# Redesigning a nanobody against a carrier domain-containing protein

The target is a carrier domain-containing protein from Actinomycetes.

Target sequence: MTAEQTSEVAPVSAESVEAALLGFLGERVSTDITPDQDLFGSGLVSSMFAMQLVVHLEETYDIAIIGPELKLDNFRTVQSMTALVLRLRQAAGPVSGA

Starting nanobody, numbered sequentially along the chain: QVQLVETGGGLVQAGGSLRLSCAASGNSIEDFPVGWYRQAPGKQRELVAAILGEDFTVYADSVQGRFTISRDNAKNAVYLQMNSLTPEDTAVYFCNANRRFRSFYDPRNQYWGQGTQVTVSS

Predicted structure:
Amino acid sequence: MTAEQTSEVAPVSAESVEAALLGFLGERVSTDITPDQDLFGSGLVSSMFAMQLVVHLEETYDIAIIGPELKLDNFRTVQSMTALVLRLRQAAGPVSGA
Amino acid sequence: QVQLVETGGGLVQAGGSLRLSCAASGNSIEDFPVGWYRQAPGKQRELVAAILGEDFTVYADSVQGRFTISRDNAKNAVYLQMNSLTPEDTAVYFCNANRRFRSFYDPRNQYWGQGTQVTVSS
């Protein structure tokens, strides 16, 4: 949308977050992961790993995942986590020209 | 701000059940991740179960299938139902409410109860 994302800091975009999450998960599960695949319903990840996902997202993207955002649906797929990260990054600081 | 009080501990025979309660006062813990931790003598405190959100629960492998964590927002409380208890479950059980996982290391952003003793006899 704007050059703001490409000129000042390492970008946090849907593409970059999705790619990073696919890489992170690919190192930890024994099968290929697609962005829309249900990680918990399929049995690909344990409940304890879900906690690691929450910590990973908070640390990697400098966000706070609190209150209603701590629901399983937000972590069910790579797509859902990507949307969560983008939403929380925008909420943590106003976008210029909002 | 939030005070947590654990109840429900006691002495129980192996194979038995207990239900621990973590009641909060001061402020609501409805939106807080809440965890149950335990510490046996000479061991480090370990996470047993956590409820991060209504349908988002976590269990240690050693208790999976035997313990169930739940939340009752009307009572501002979290519960741990412990079934099929063994002597290895003997410990002091602590309730923790933490606004954020990343803030876990800042004591001003987390609340601990005083603990309740669970003793499982063989």
């Amino acid at each position: 949308m704007t050059a703001e994302q490409t000129s000042e800091v390492a970008p946090v975009s849907a593409e970059s977050v999705e790619a990073a999450l696919l890489g992170f998960l690919g190192e930890r599960v024994s099968t290929d992961i697609t962005p829309d695949q249900d990680l918990f319903g399929s049995g690909l990840v344990s409940s304890m790993f879900a906690m690691q996902l929450v910590v990973h997202l908070e640390e990697t993207y400098d966000i706070a995942i609190i209150g209603p955002e701590l629901k399983l649906d937000n972590f069910r797929t790579v797509q859902s986590m990507t949307a969560l990260v983008l939403r929380l990054r925008q909420a943590a600081g106003p976008v210029s020209g909002a | 701000q939030v005070q947590l009080v654990e109840t429900g501990g006691g002495l129980v025979q192996a194979g038995g059940s207990l239900r621990l309660s973590c009641a909060a006062s001061g402020n609501s813990i409805e939106d807080f991740p809440v965890g149950w931790y335990r510490q046996a003598p000479g061991k480090q405190r370990e996470l047993v179960a956590a409820i991060l959100g209504e349908d988002f629960t976590v269990y240690a492998d050693s208790v999976q299938g035997r313990f169930t964590i739940s939340r009752d927002n009307a009572k501002n409380a979290v519960y741990l139902q412990m079934n099929s208890l063994t002597p290895e479950d003997t410990a002091v059980y602590f309730c923790n409410a933490n606004r954020r996982f990343r803030s876990f290391y800042d004591p001003r952003n987390q609340y601990w109860g005083q603990g309740t003793q669970v003793t499982v006899s063989s």

All structures and binding outcomes here are computer predictions, not measurements.

## Asp55Val + Val58Met

Both substitutions lie in the nanobody's CDR2, where Asp55 hydrogen-bonds to the backbone of target Leu72 and Val58 rests against target Ser47, Met48 and Met51. The variant ranks far lower than its parent, the starting design, and has no reliable docked structure. Valine cannot make the aspartate's side-chain bond, and methionine may be too long for its spot, but the two effects cannot be separated.

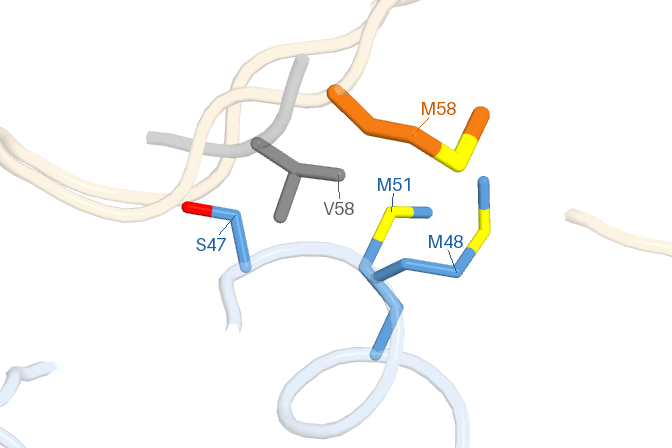
Val58Met beside target Ser47, Met48 and Met51, with the old side chain gray, the new one orange and target residues blue. In every panel, a dashed line is a polar contact in that particular model; the discussion ignores those that don't recur across predictions.

## Phe56Asn

Phe56, also in CDR2, sits among target Ala50, Val54, Leu70, Lys71, Leu72 and Phe75. Asparagine here ranks far lower, and the binding mode becomes uncertain. A small polar amide probably cannot stand in for an aromatic ring in such hydrophobic surroundings.

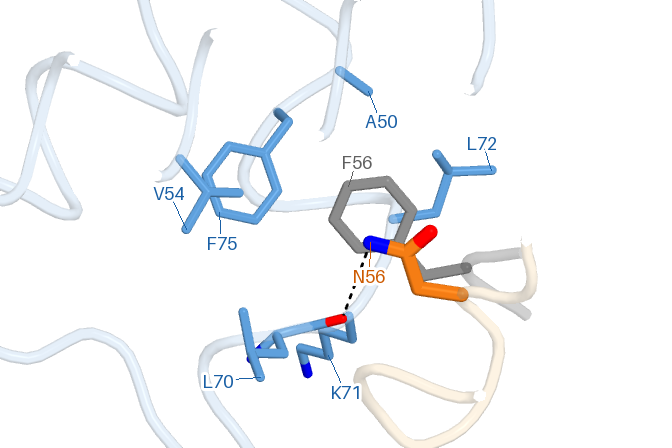
Phe56Asn among target Ala50, Val54, Leu70, Lys71, Leu72 and Phe75.

## Arg102Asn

In CDR3, Arg102 only grazes target Glu58 and Ile63. The ranking holds steady with asparagine, which brushes target Glu58 and Glu59. Despite the nearby acids, this positive charge seems to contribute little, and the parent stays.

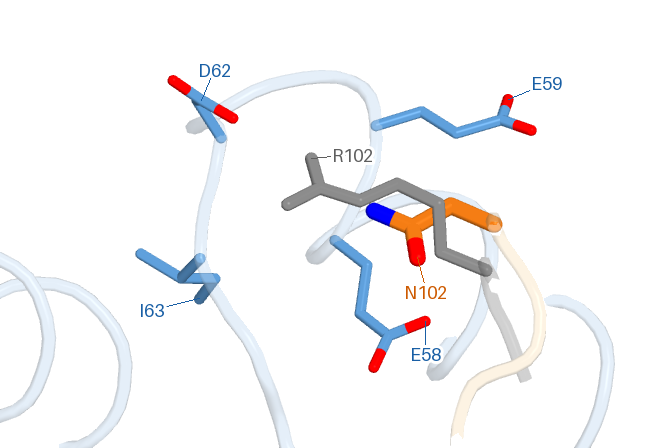
Arg102Asn near target Glu58, Glu59, Asp62 and Ile63.

## Gly53Phe

Gly53 of CDR2 makes a backbone-to-backbone hydrogen bond with target Leu70. The phenylalanine variant ranks lower, with no dependable placement on the target. Glycine may allow a close approach, or a loop shape, that a bulky side chain prevents.

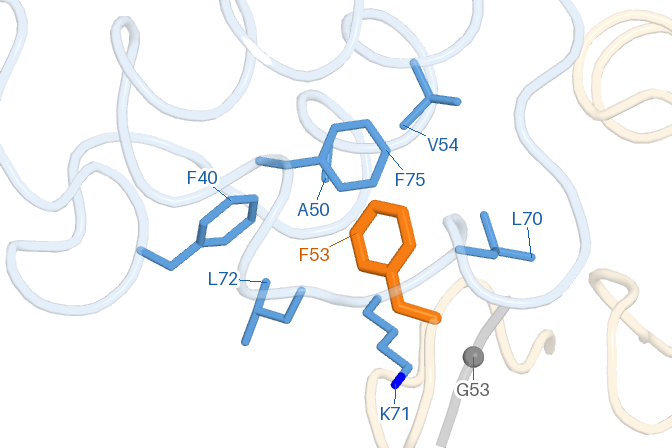
Gly53Phe with target Leu70 and neighbors including Lys71, Leu72 and Phe75.

## Phe101Arg

Phe101 in CDR3 lies against Met51 and Val54 on a target helix. Arginine ranks lower and leaves the docking in doubt. The likely problem is a charged group on a nonpolar surface, where it gives up water and gets little in return.

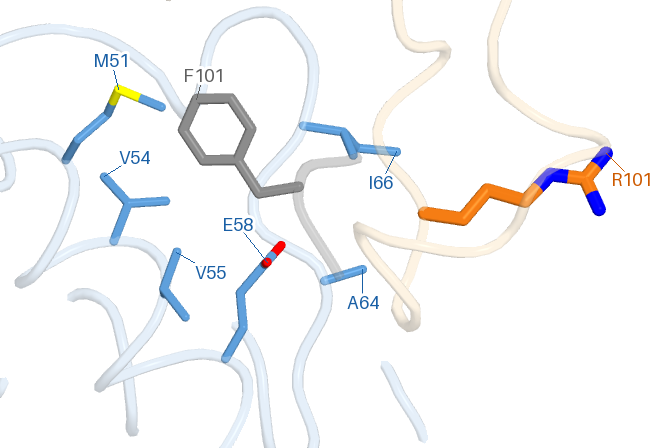
Phe101Arg, laid onto the parent's pose, near target Met51, Val54, Val55 and Glu58.

## Leu52Val

Leu52 of CDR2 makes only glancing contact with target Met51, Val54 and Leu70. Shortening it to valine sends the variant far lower in the ranking, without a trustworthy complex. Such light contacts do not explain so large a drop, though valine's branching close to the backbone might disturb the loop.

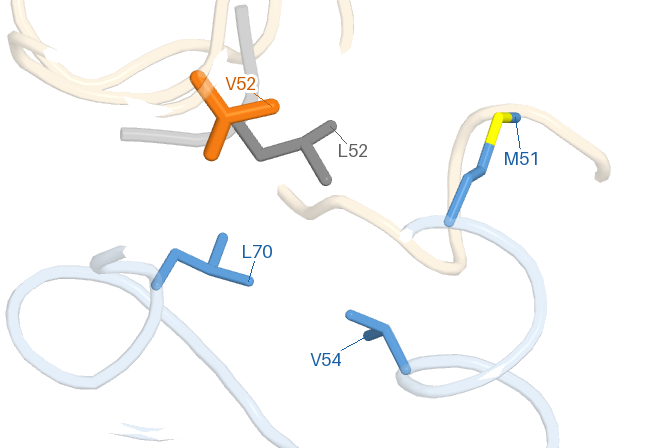
Leu52Val next to target Met51, Val54 and Leu70.

## Phe56Trp

This substitution enlarges the CDR2 ring that sits between target Ala50 and Val54 on one side and Leu70, Lys71, Leu72 and Phe75 on the other. It ranks level with the parent and is not kept. Tryptophan meets the same residues, while binder Leu52 settles against target Met51. Given the asparagine result, the site appears to want a large hydrophobic group, with no reward for extra size.

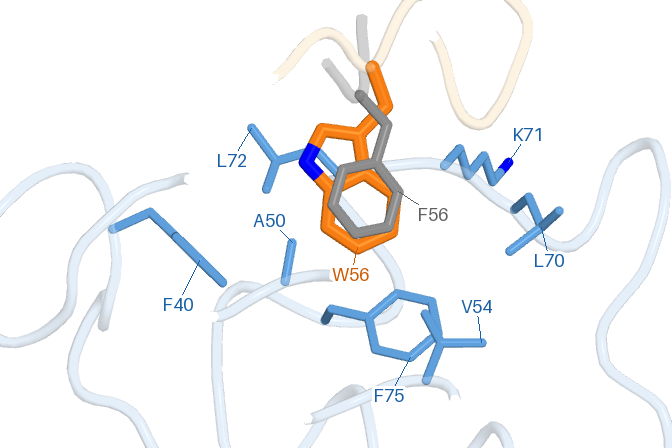
Phe56Trp surrounded by target residues including Ala50, Val54, Leu70, Leu72 and Phe75.

## Phe101Trp

Tryptophan now replaces the CDR3 phenylalanine that covers target Met51 and Val54. The ranking is essentially unchanged, so the parent stands. Trp101 keeps target Met51 but no longer presses on Val54, suggesting that a bigger ring is tolerated without fitting any better.

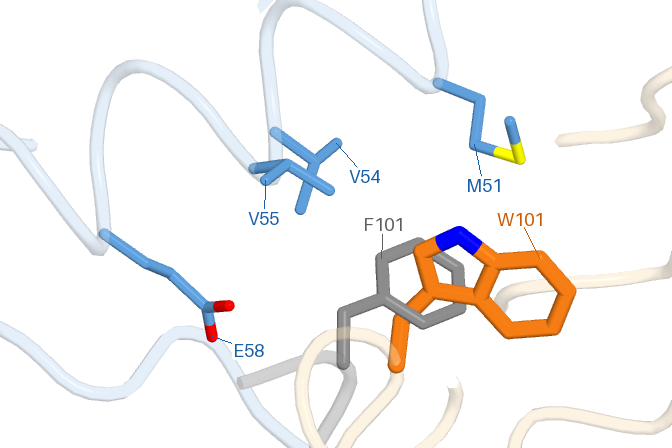
Phe101Trp beside target Met51, Val54, Val55 and Glu58.

## Val58Lys

Binder Val58, in contact with target Ser47, Met48 and Met51, is changed on its own. Lysine ranks far lower, and no convincing pose emerges. A long, charged side chain is probably a poor partner for the methionines. Both variants that remove this valine fare badly, consistent with a need for something compact and nonpolar.

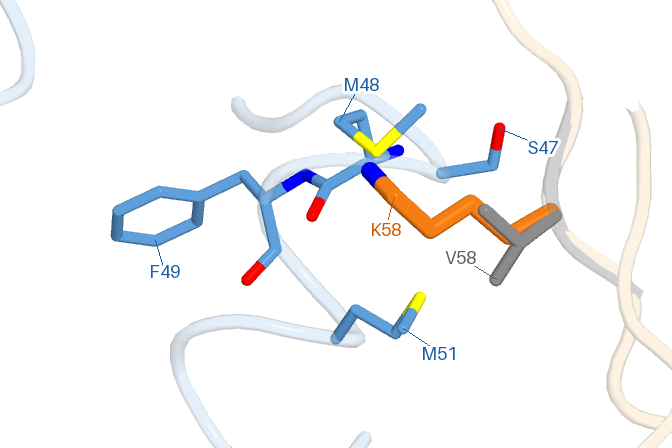
Val58Lys, laid onto the parent's pose, near target Ser47, Met48, Phe49 and Met51.

## Leu52Phe + Arg99Lys

Leu52 lightly touches target Met51, Val54 and Leu70, and Arg99 in CDR3 just reaches target Ile66. Together the substitutions rank lower. Phe52 leans on target Met51 and Leu70, Lys99 has no lasting contact, and binder Tyr105 picks up target Val55. The added packing does not explain the decline, and this pair alone cannot show which substitution is responsible.

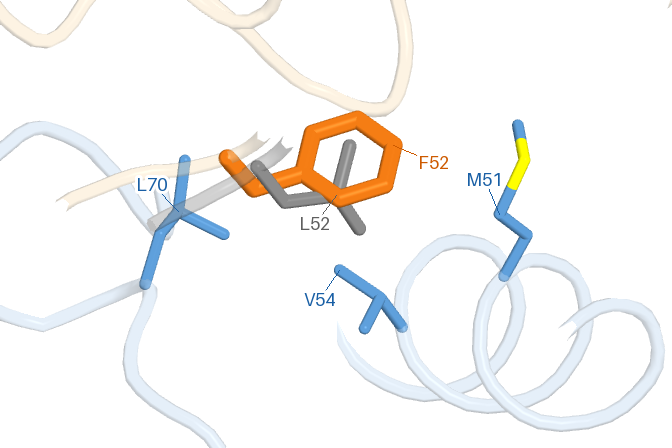
Leu52Phe facing target Met51, Val54 and Leu70.

## Phe101Leu

Here the ring against target Met51 and Val54 gives way to a smaller aliphatic side chain. The variant ranks higher and becomes the new parent. Leu101 keeps both contacts and adds target Val55. With arginine ranking lower and tryptophan level, the likely lesson is that this helix wants a nonpolar partner, and that leucine's shape suits it better than a flat ring.

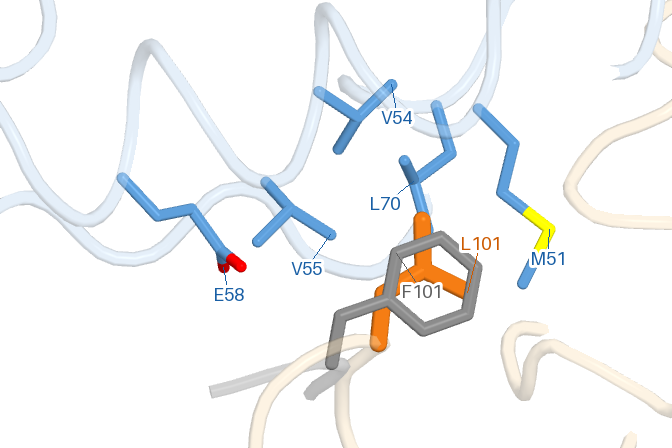
Phe101Leu near target Met51, Val54, Val55, Glu58 and Leu70.

## Tyr105Leu

Tyr105 in CDR3 has no consistent contact with the target in the new parent. Leucine ranks higher, and it is carried forward alongside Leu101.

Leu105 reaches target Met51, plausibly extending the hydrophobic cover over that helix. Elsewhere, binder Arg100 loses target Ala64, and binder Arg102 loses both its backbone hydrogen bond to target Glu58 and its contact with Glu59. Those interactions appear to be expendable.

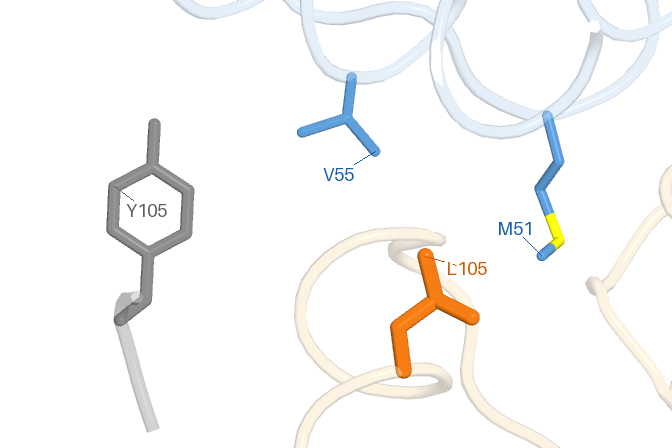
Tyr105Leu beside target Met51 and Val55, with the old binder laid onto the new pose.

## Asp31Ile + Leu101Phe

Asp31 in CDR1 rests on Gly67 in a target loop, while Leu101 covers target Met51, Val54 and Val55. This combination ranks far lower. Both new residues keep the same partners, and binder Phe104 gains target Met51, so the contacts offer no explanation. Undoing the earlier leucine substitution plausibly costs something, but isoleucine may share the blame.

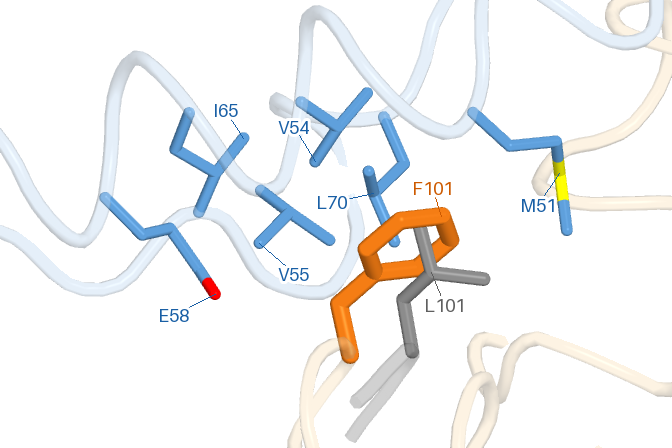
Leu101Phe near target residues including Met51, Val54, Val55 and Glu58.

## Leu52Phe

This time Leu52, which now sits against target Met51 and Leu70, is changed alone. Phenylalanine ranks lower, although it keeps both partners and binder Arg100 regains target Ala64. Since the smaller valine also loses ground, the position probably depends on leucine's particular shape, which the contacts do not capture.

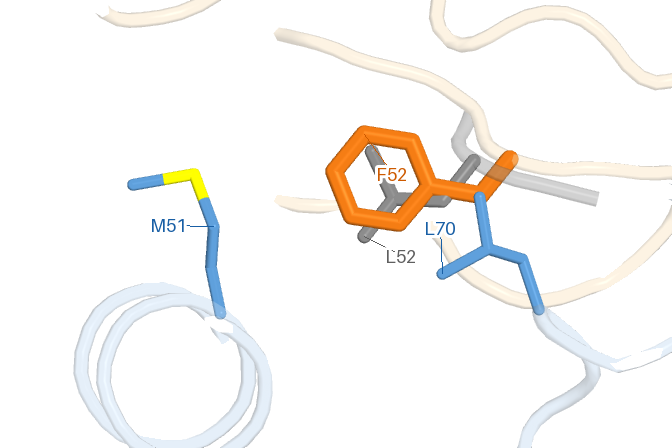
Leu52Phe with target Met51 and Leu70.

## Arg99Ala

Binder Arg99 makes only faint contact with target Ile66. Trimming it to alanine leaves the ranking about where it was, and the parent is retained. Ala99 still skims target Ile66, and binder Arg102 gains target Val55. Neither the length nor the charge of Arg99 seems important.

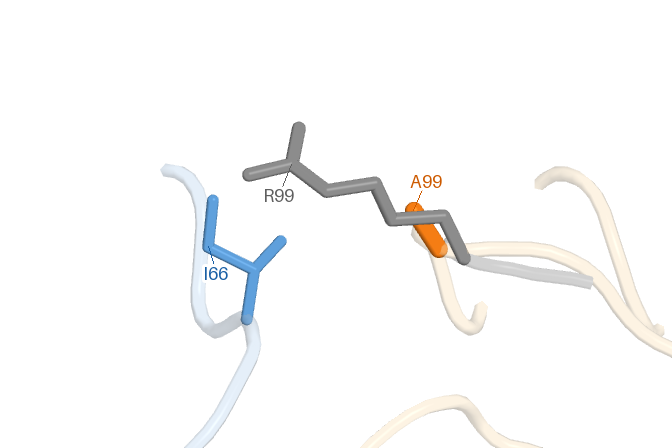
Arg99Ala near target Ile66.

## Asp31Arg

This substitution reverses the charge of the CDR1 residue lying on target Gly67. It ranks on a par with the parent and is not adopted. Arg31 keeps that contact, and binder Arg100 touches target Ala64 again. Glycine offers no side chain to pair with, which may be why either charge will do.

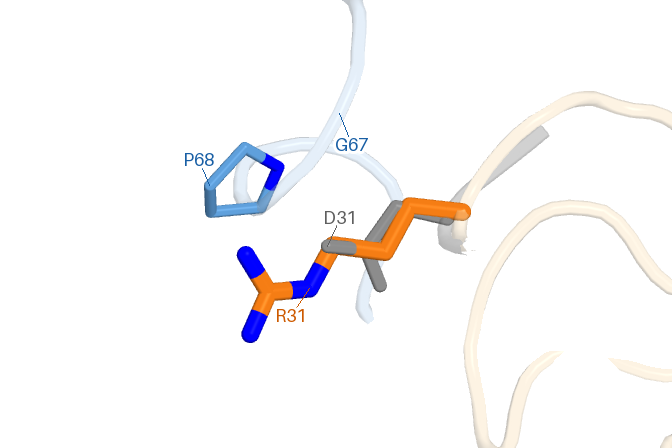
Asp31Arg beside target Gly67 and Pro68.

## Tyr59Phe + Phe104Leu

Tyr59 in CDR2 hydrogen-bonds through its backbone to target Ser47, whereas Phe104 in CDR3 has no stable target contact. The pair ranks higher, and both substitutions pass into the parent.

Phe59 preserves the bond, which does not need the tyrosine hydroxyl, and Leu104 still stays clear of the target. Binder Arg100 gains target Ala64, and binder Arg102 gains target Val55. The benefit may be indirect, through the way CDR3 sits, but neither substitution can be credited alone.

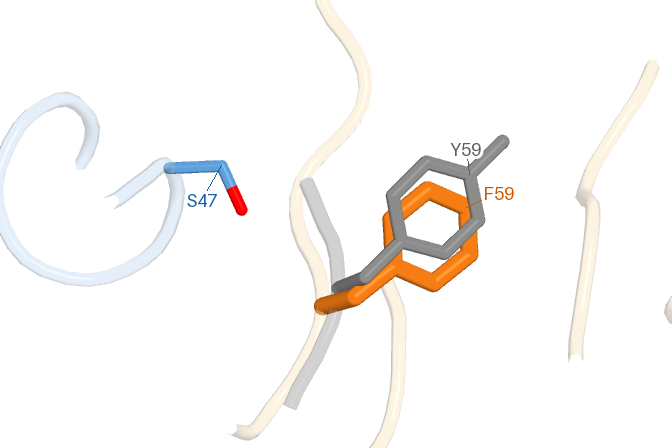
Tyr59Phe next to target Ser47.

## Leu105Met

Binder Leu105 lies against target Met51. Methionine makes no appreciable difference to the ranking, so leucine stays. Met105 holds the same contact, while binder Arg102 slips off target Val55. Either aliphatic side chain appears able to do this job.

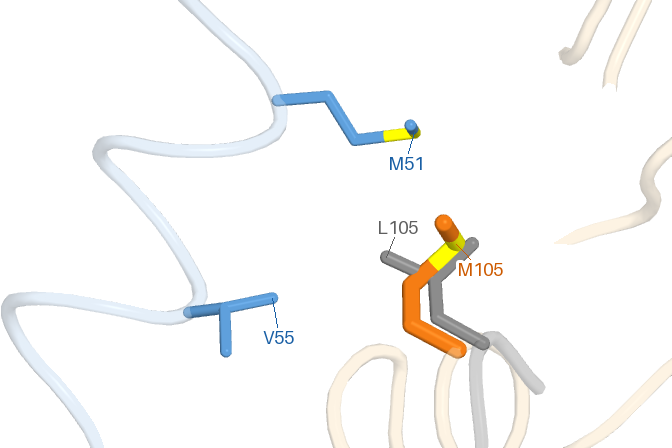
Leu105Met near target Met51 and Val55.

## Glu30Ser

Glu30 in CDR1 makes no persistent contact with the target. With serine, the variant ranks about the same and is not taken forward. Ser30 does not engage the target either, as expected for a position outside the interface.

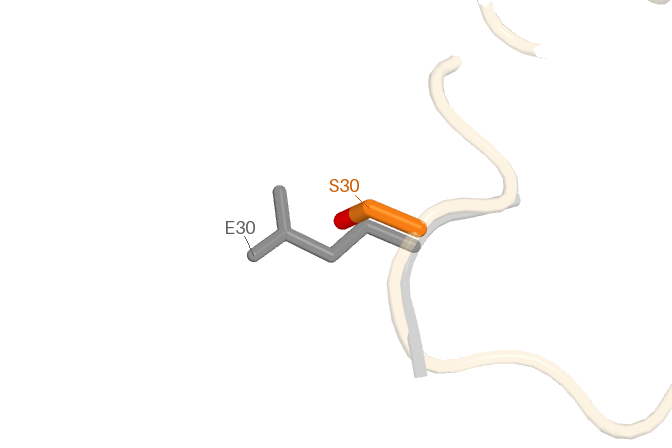
Glu30Ser, with no target residue close enough to draw.

## The final design

The best design carries Tyr59Phe + Phe101Leu + Phe104Leu + Tyr105Leu. It ranks far higher than the starting nanobody, and its interface is predicted with confidence.

Final sequence: QVQLVETGGGLVQAGGSLRLSCAASGNSIEDFPVGWYRQAPGKQRELVAAILGEDFTVFADSVQGRFTISRDNAKNAVYLQMNSLTPEDTAVYFCNANRRLRSLLDPRNQYWGQGTQVTVSS

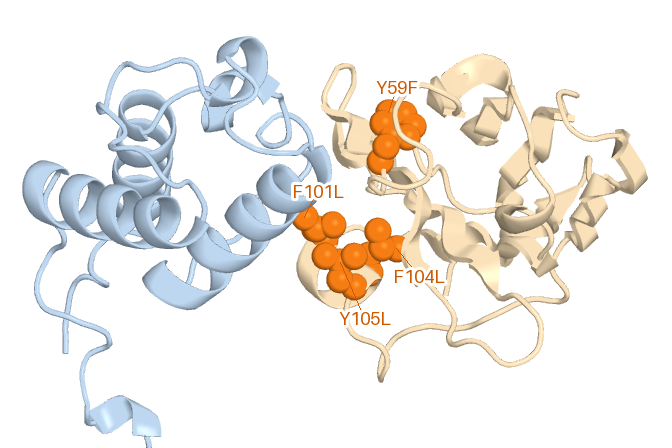
The final complex, with the target pale blue, the binder pale orange and side chains that differ from the start shown as orange spheres.

## What this target wants from a binder

The predictions favor nonpolar side chains fitted closely around the target helix bearing Met48, Met51, Val54 and Val55. Target Met51 is the hub, touched by binder Leu52, Val58, Leu101, Leu105 and framework Leu47. Leucine is the preferred residue among those tried at binder positions 52 and 101, a compact valine suits 58, and leucine or methionine serves at 105. Position 56 calls for a large aromatic, phenylalanine or tryptophan, to lie among target Ala50, Val54, Lys71, Leu72 and Phe75.

Around that core, binder Phe59 keeps its backbone bond to target Ser47, and Pro33 rests on target Leu70. Binder Arg100 lies along target Ala64 and Ile66 and forms a salt bridge with Glu58, though no variant tests its value. Binder positions 30, 31, 99 and 102 each accept a quite different residue with little predicted effect.

The models argue against a positive charge at binder positions 58 or 101, a small polar residue at 56, bulk in place of Gly53, and either shrinking or enlarging Leu52. Extra bulk alone brings no predicted gain here: the favored designs trade aromatic rings in CDR3 for leucines while keeping the ring at position 56.